A phenylalanine on one of the target's helices sat at the centre of the binding site, with side chains from both the binder's sheet and its helix gathered around it. The target was a YozE SAM-like domain-containing protein from Paenibacillus, or possibly one domain of it, and its partner was a 63-residue minibinder.

Target sequence: MDKRDGQVSWKILFDGKFMQKHTAYKSLADFLASGGFEIGELEEIVRLDKERLDRFIAQGAGFESWEDMLSEALGDYFERTFGFYDI

Starting binder: MSRTVEAEIGGRRIRITVEKDGPHFTITIEYSESRPVSEADMRAAHAEARAKLVEATRELWAQ

Predicted complex (target, then binder):
Amino acid sequence: MDKRDGQVSWKILFDGKFMQKHTAYKSLADFLASGGFEIGELEEIVRLDKERLDRFIAQGAGFESWEDMLSEALGDYFERTFGFYDI
Amino acid sequence: MSRTVEAEIGGRRIRITVEKDGPHFTITIEYSESRPVSEADMRAAHAEARAKLVEATRELWAQ
Repeated sequence: MDKRDGQVSWKILFDGKFMQKHTAYKSLADFLASGGFEIGELEEIVRLDKERLDRFIAQGAGFESWEDMLSEALGDYFERTFGFYDI
Repeated sequence: MSRTVEAEIGGRRIRITVEKDGPHFTITIEYSESRPVSEADMRAAHAEARAKLVEATRELWAQ
């Protein structure tokens, strides 16, 4: 049985390929700024107005919510980090 | 807060745990030495693991 682990920051999670695949921007910060969400750190996202954020995410990236976008980003992170020969 | 999902296809078992730790996530993957007999089964196991990860993390945020 093999085990791999690692700490994943939100910047690593939302990489340029993911952002350009789903949005018109190459970073999460640029995408959020386009909707008027100004944050100093990515961790501040959980303090934003959830209803306003979810609506912006749906229009700008096509996910039902921020949490949906986050879950899909985790799926993409898994896929790019652990190929099917690696697991 | 954490969630663990398991996927199995063609004898390959994969266990994924996602733990939220402040501003970071810890992702742990455990897998068996057994491998599917075909590339199609390996791809299916990988896709199933991805799908289960996405669904389980949706449930994690809902709490």

In the starting model, the binder's third strand paired with a strand at the target's N-terminus, while its helix lay against the helix bearing that phenylalanine, Phe78. All structures and binding effects here were computed, not observed in an experiment. Each mutant carried replacements in the best binder so far, the incumbent, and was compared with it.

The first mutant combined Phe25 to Tyr with Ile29 to Trp, and predicted affinity went down. Both positions lay on the third strand. Tyr25 kept contact with target Trp10 and Leu70 but lost Leu13 and the backbone hydrogen bond to Val8. Trp29 reached target Tyr77 and Thr81 while giving up Phe78. The extra bulk may have disturbed the strand's fit, though neither replacement was tested alone.

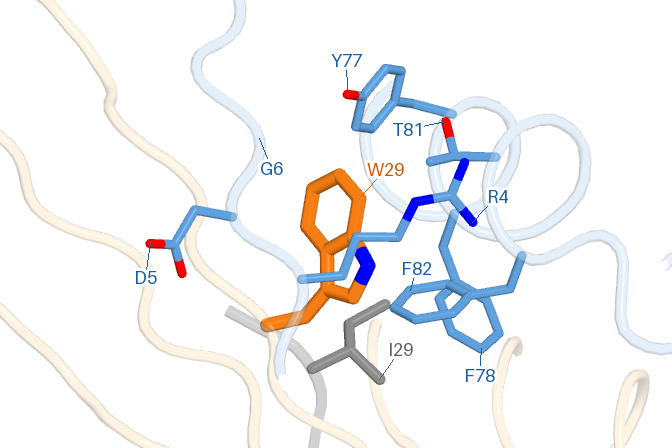
Ile29 to Trp, with the old side chain in gray, the new one in orange, and target residues including Arg4, Tyr77, Phe78 and Phe82 in blue. Here and below, any dashes link polar atoms that lie close in one sampled model; the description keeps to bonds found in a majority of the models.

In the Ile27 to Asp mutant, predicted recognition of the target was poorer. Midway along the third strand, the isoleucine had paired its backbone with target Gly6 and nestled against Val8 and Tyr77. The mutant could not be placed reliably, but burying a charge among those neighbours would probably be costly.

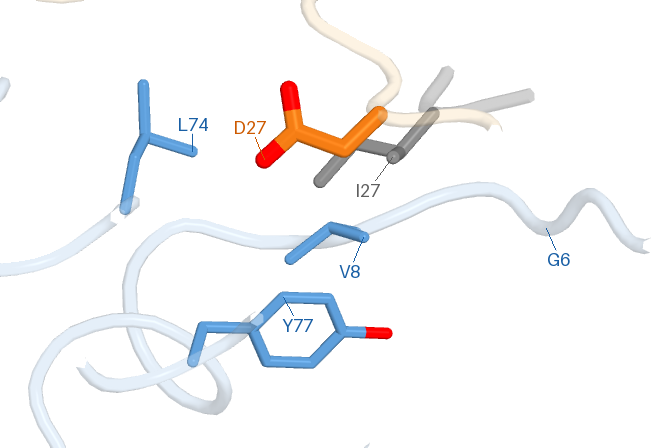
Ile27 to Asp, overlaid on the earlier pose beside target Gly6, Val8, Leu74 and Tyr77.

Ile14 to Tyr with Val54 to Asn made for a far worse predicted binder. Ile14, on the second strand, had no steady target contact, while Val54, on the helix, rested against target Ser71. With no dependable model of the mutant complex, the contacts left so large a drop unexplained.

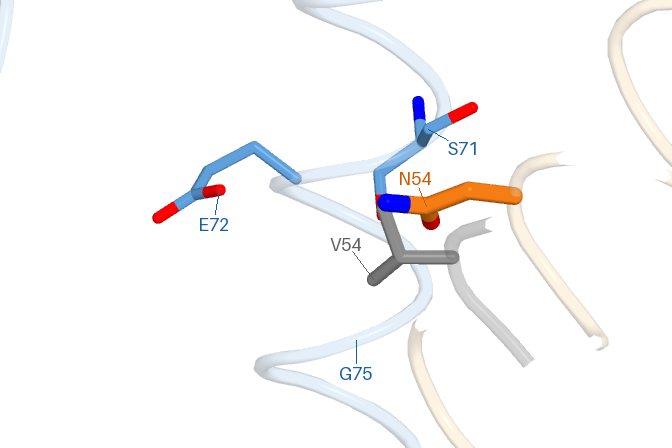
Val54 to Asn, with target Ser71, Glu72 and Gly75.

Pro23 to Leu left the binder's modelled hold about as it was. In its loop, the proline had touched target Glu43. Leucine kept that contact and added packing and a backbone hydrogen bond with Trp10, while binder Ile16 lost touch with target Phe78. The exchange brought no clear benefit, so the starting design remained the incumbent.

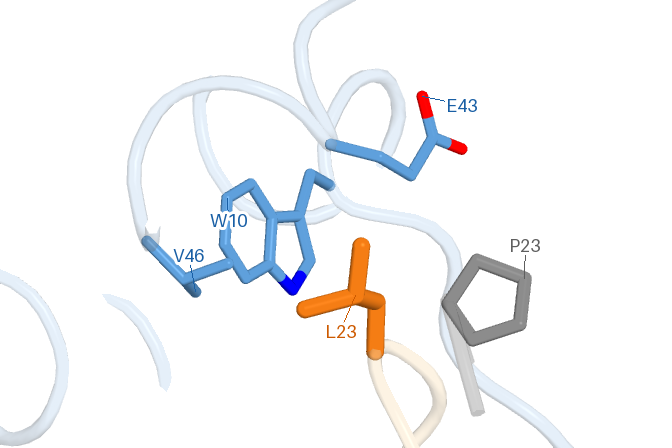
Pro23 to Leu, beside target Trp10, Glu43 and Val46.

With Arg43 to Ala, computed engagement of the target waned. The arginine had extended from the binder's helix to lie against target Phe84. Alanine is probably too short to cover that ring, although the mutant's position on the target was uncertain.

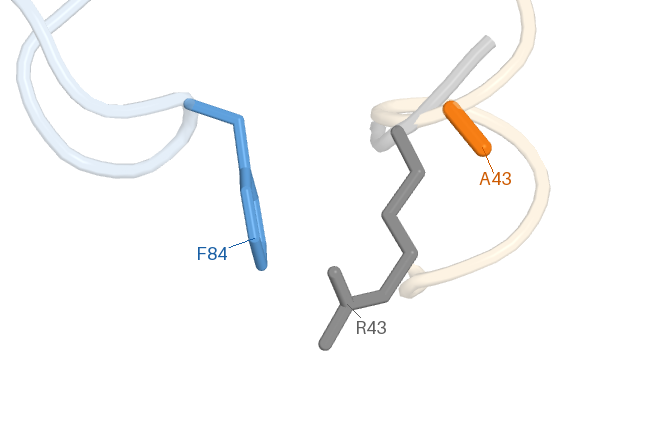
Arg43 to Ala, overlaid on the earlier pose next to target Phe84.

Leu53 to Gln together with Trp61 to Phe sent predicted affinity sharply down. Along the helix, Leu53 had met target Phe78, and Trp61 had covered target Glu67 and Leu70. No trustworthy arrangement emerged for the mutant. A polar amide and a smaller ring would each offer less hydrophobic surface, so either could have contributed.

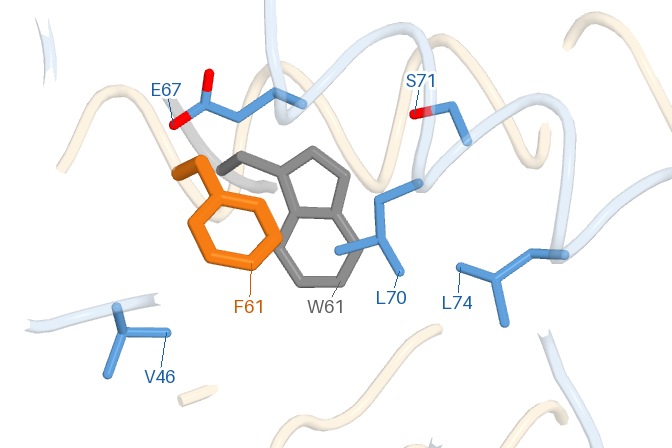
Trp61 to Phe, among target Val46, Glu67, Leu70 and Leu74.

In the Phe25 to Ile mutant, predicted recognition was better, and it became the incumbent. Isoleucine retained the backbone bond to target Val8 and the contact with Trp10, but no longer reached Leu13 or Leu70. Elsewhere, binder His46 gained packing against target Phe82. The contacts did not readily explain the improvement; perhaps a beta-branched side chain, which favors strand geometry, suited this position better than an aromatic ring.

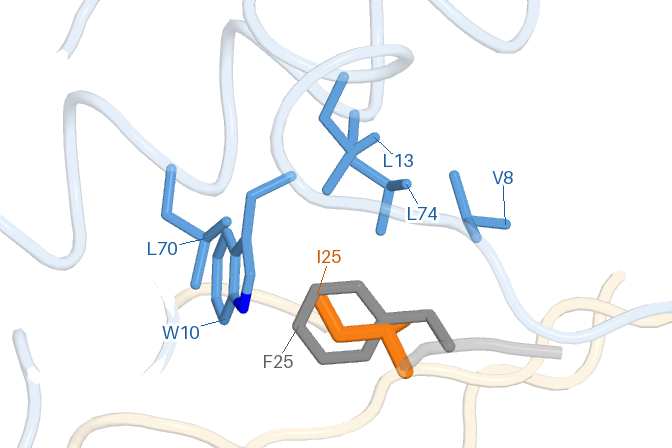
Phe25 to Ile, with target Val8, Trp10, Leu13 and Leu70.

Ile27 to Leu with Ile29 to Val made for a better predicted binder, and both were carried forward. Their backbone bonds to target Gly6 and Arg4 survived. Leu27 picked up target Tyr77 and Phe82, while the smaller Val29 still touched Phe78 and Phe82. Together they may have fitted this aromatic patch more comfortably while keeping it hydrophobic.

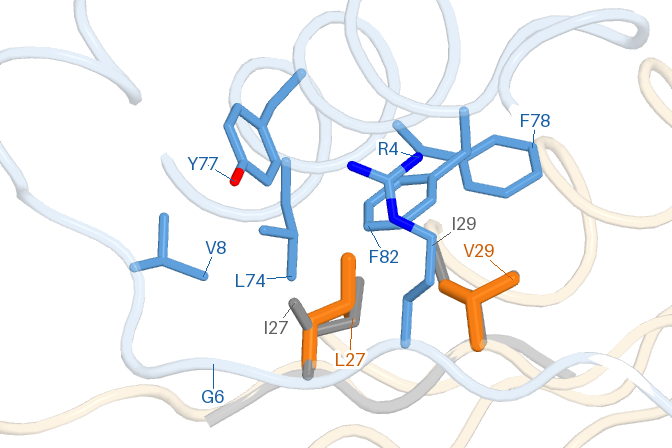
Ile27 to Leu and Ile29 to Val, with target Arg4, Gly6, Tyr77, Phe78 and Phe82.

Thr28 to Tyr left the computed hold much the same as the incumbent's and was not kept. This strand position traded contacts with target Lys3 and Asp5 for Arg4, and binder Val29 and Tyr31 lost their backbone bonds to the target. That fraying looked costly, and the contacts did not reveal why it mattered so little.

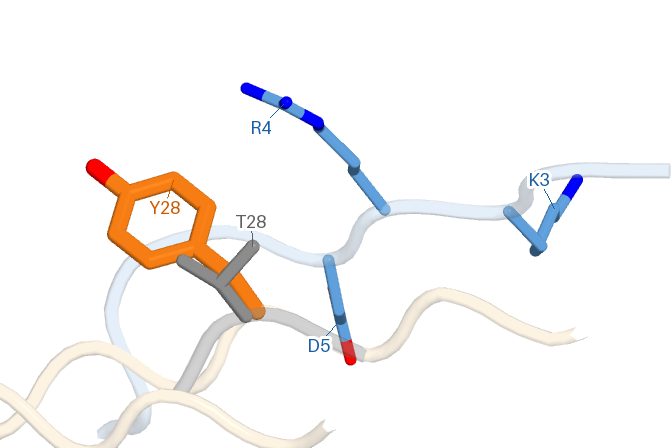
Thr28 to Tyr, alongside target Lys3, Arg4 and Asp5.

With Tyr31 to Gln and Thr57 to Asn, predicted engagement intensified, giving a new incumbent. Near the strand's end, Gln31 kept the backbone bond to target Asp2 but shed the tyrosine's packing there. On the helix, Asn57 stayed against target Leu74 and formed a hydrogen bond to Ser71, which threonine had only touched. Binder Ile14 also reached target Phe78, and binder Trp61 met target Trp10. The new bond was a plausible contributor, but the credit belonged to the pair.

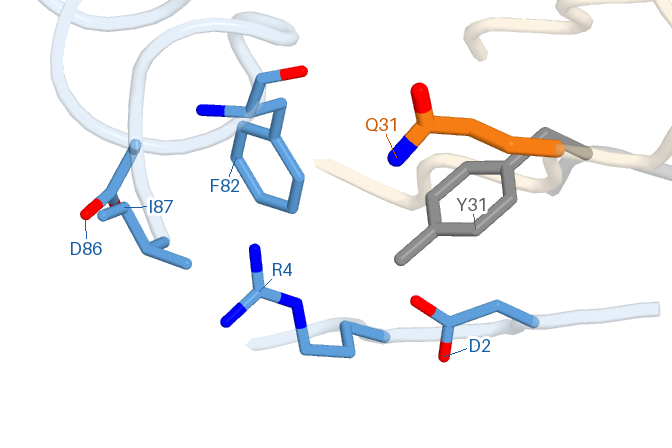
Tyr31 to Gln, with target Asp2, Arg4, Phe82 and Asp86.

For Arg50 to Glu, predicted affinity fell. From the binder's helix, the arginine had formed salt bridges with target Glu72 and Asp76 and a hydrogen bond to the Glu72 backbone. Glutamate still lay against target Gly75 and Phe78, but brought a negative charge close to Asp76 and Glu79. Attraction had most likely turned into repulsion.

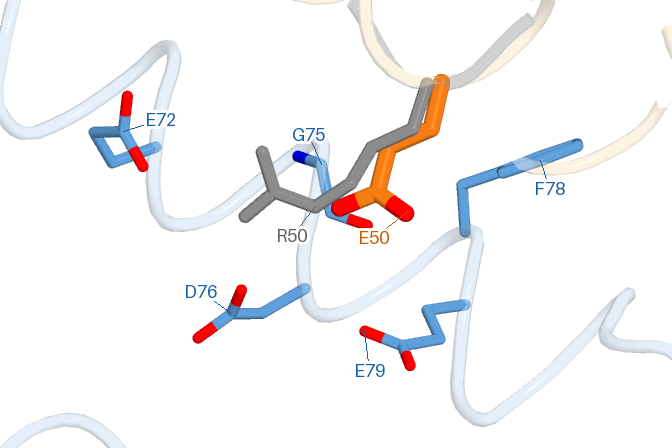
Arg50 to Glu, facing target Glu72, Asp76, Phe78 and Glu79.

In the mutant pairing Arg50 to Phe with Ala62 to Ile, modelled recognition was far poorer. Phenylalanine could not supply the arginine's salt bridges, while Ala62, in the binder's tail, had merely grazed target Glu67. Losing the charge was a likely factor, but the complex was too uncertain to show what either new side chain did.

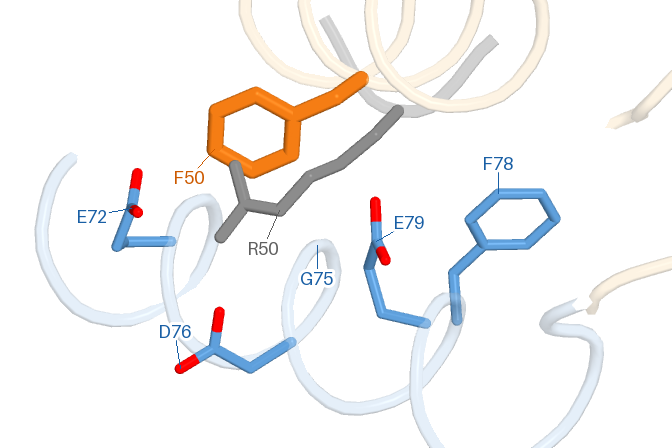
Arg50 to Phe, overlaid on the earlier pose near target Glu72, Asp76 and Glu79.

His24 to Tyr with Arg50 to Tyr made for a worse predicted binder. At the start of the third strand, Tyr24 touched target Gln7 and Glu43 but lacked the histidine's hydrogen bond to Gln7. Tyr50 stayed against target Gly75 and Glu79, without the salt bridges or the Phe78 contact. Ring packing apparently did not make up for the lost polar interactions.

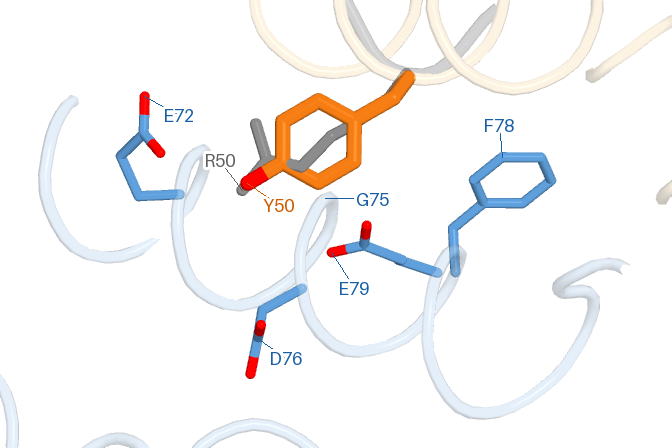
Arg50 to Tyr, with target Glu72, Gly75, Asp76 and Glu79.

Ala49 to Glu with Val54 to Met left the expected hold far looser than the incumbent's. On the helix, Met54 kept target Ser71 and added Glu67 and Leu70, while Glu49 sat against Phe78 as alanine had. Binder Val29 lost that ring, and binder Arg50 lost its bond to the target's Glu72 backbone. A carboxylate in an oily spot, or crowding by methionine, may have outweighed the added contacts.

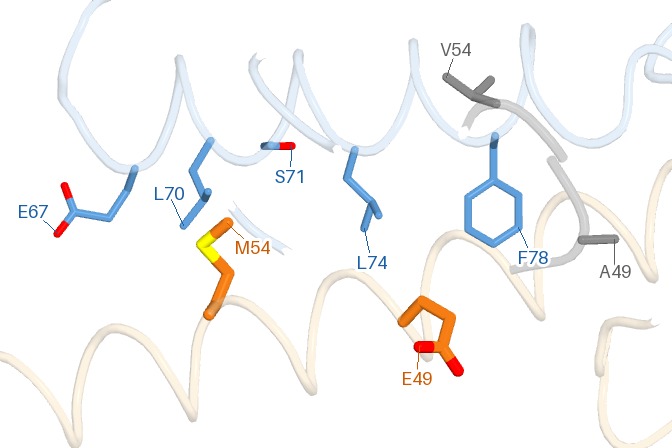
Ala49 to Glu and Val54 to Met, with the old binder overlaid on the new pose near target Glu67, Leu70, Ser71 and Phe78.

With Pro23 to Met and Leu27 to His, computed engagement waned steeply. In the incumbent, Pro23 had touched target Glu43 and Val46 and made a backbone bond to Trp10; methionine only brushed Leu42 and Trp66. His27 exchanged target Leu74 and Tyr77 for Phe82 and lost the backbone bond to Gly6. This fitted the earlier hint that position 27 disfavors polar side chains, though the loop replacement may have shared the blame.

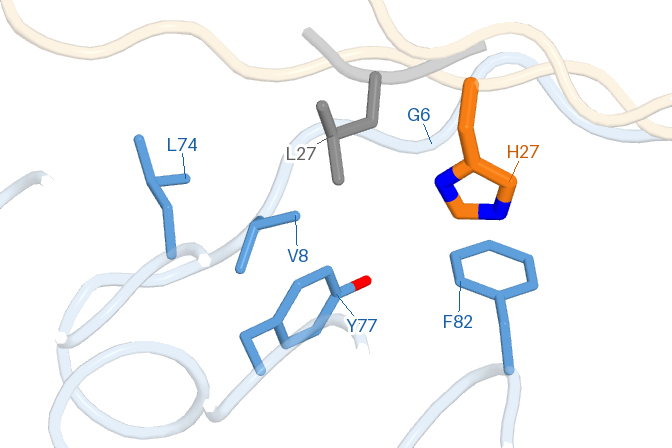
Leu27 to His, among target Gly6, Leu74, Tyr77 and Phe82.

For Glu30 to Lys with Arg50 to Gln, predicted affinity dropped a long way. Glu30, on the third strand, had lain against target Lys3, where another lysine might be repelled. Neutral glutamine, meanwhile, could not form salt bridges with target Glu72 and Asp76. Both explanations remained tentative, since the mutant settled into no convincing binding mode.

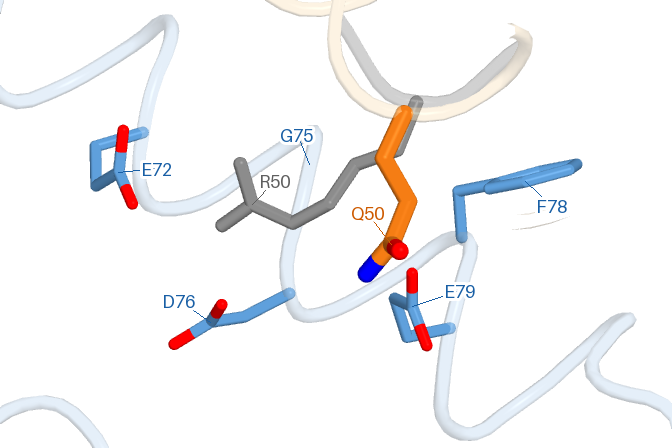
Arg50 to Gln, overlaid on the earlier pose beside target Glu72, Asp76 and Glu79.

In the mutant combining Pro23 to Phe with Trp61 to Ala, predicted recognition was much poorer. Phe23 kept target Glu43 and Val46 but lost the backbone bond to Trp10. The binder's tryptophan had spanned target Trp10, Val46, Glu67 and Leu70, whereas alanine reached only Glu67. Uncovering that largely hydrophobic patch probably hurt, although the two replacements were not separated.

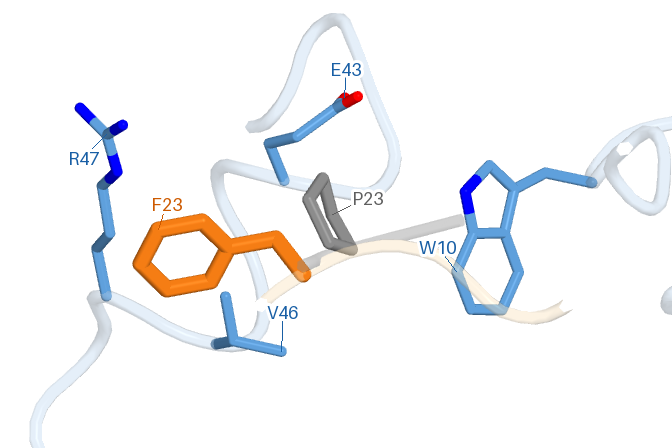
Pro23 to Phe, with target Trp10, Glu43, Val46 and Arg47.

The best design of the series carried Phe25 to Ile, Ile27 to Leu, Ile29 to Val, Tyr31 to Gln and Thr57 to Asn. It was predicted to bind far better than the start, and its interface was modelled with confidence.

Final binder: MSRTVEAEIGGRRIRITVEKDGPHITLTVEQSESRPVSEADMRAAHAEARAKLVEANRELWAQ

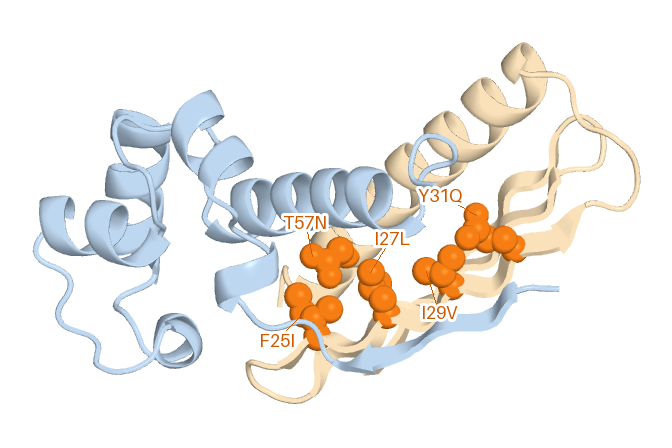
The whole final complex, with the target in pale blue, the binder in pale orange, and side chains that differ from the start as orange spheres.

Against this target, the predictions favored a binder strand whose backbone at positions 25, 27, 29 and 31 paired with target Val8, Gly6, Arg4 and Asp2. Moderately sized aliphatic side chains did best at the first three, with Ile25, Leu27 and Val29 covering the target's hydrophobic face from Leu70 to Phe82. Position 31 did not need a ring.

On the binder's helix, they favored arginine at 50 for the acidic patch around target Glu72 and Asp76, and arginine over alanine at 43, beside target Phe84. The evidence elsewhere came from paired replacements. It pointed to nonpolar Ala49 and Leu53 against target Phe78, compact Val54 and hydrogen-bonding Asn57 at target Ser71, and the broad ring of Trp61 across target Trp10, Val46 and Leu70.

The predictions argued against charged or polar side chains at binder positions 27, 49 and 53, bulky aromatics at 25 and 29, a smaller residue at 61, and giving up the positive charge at 50.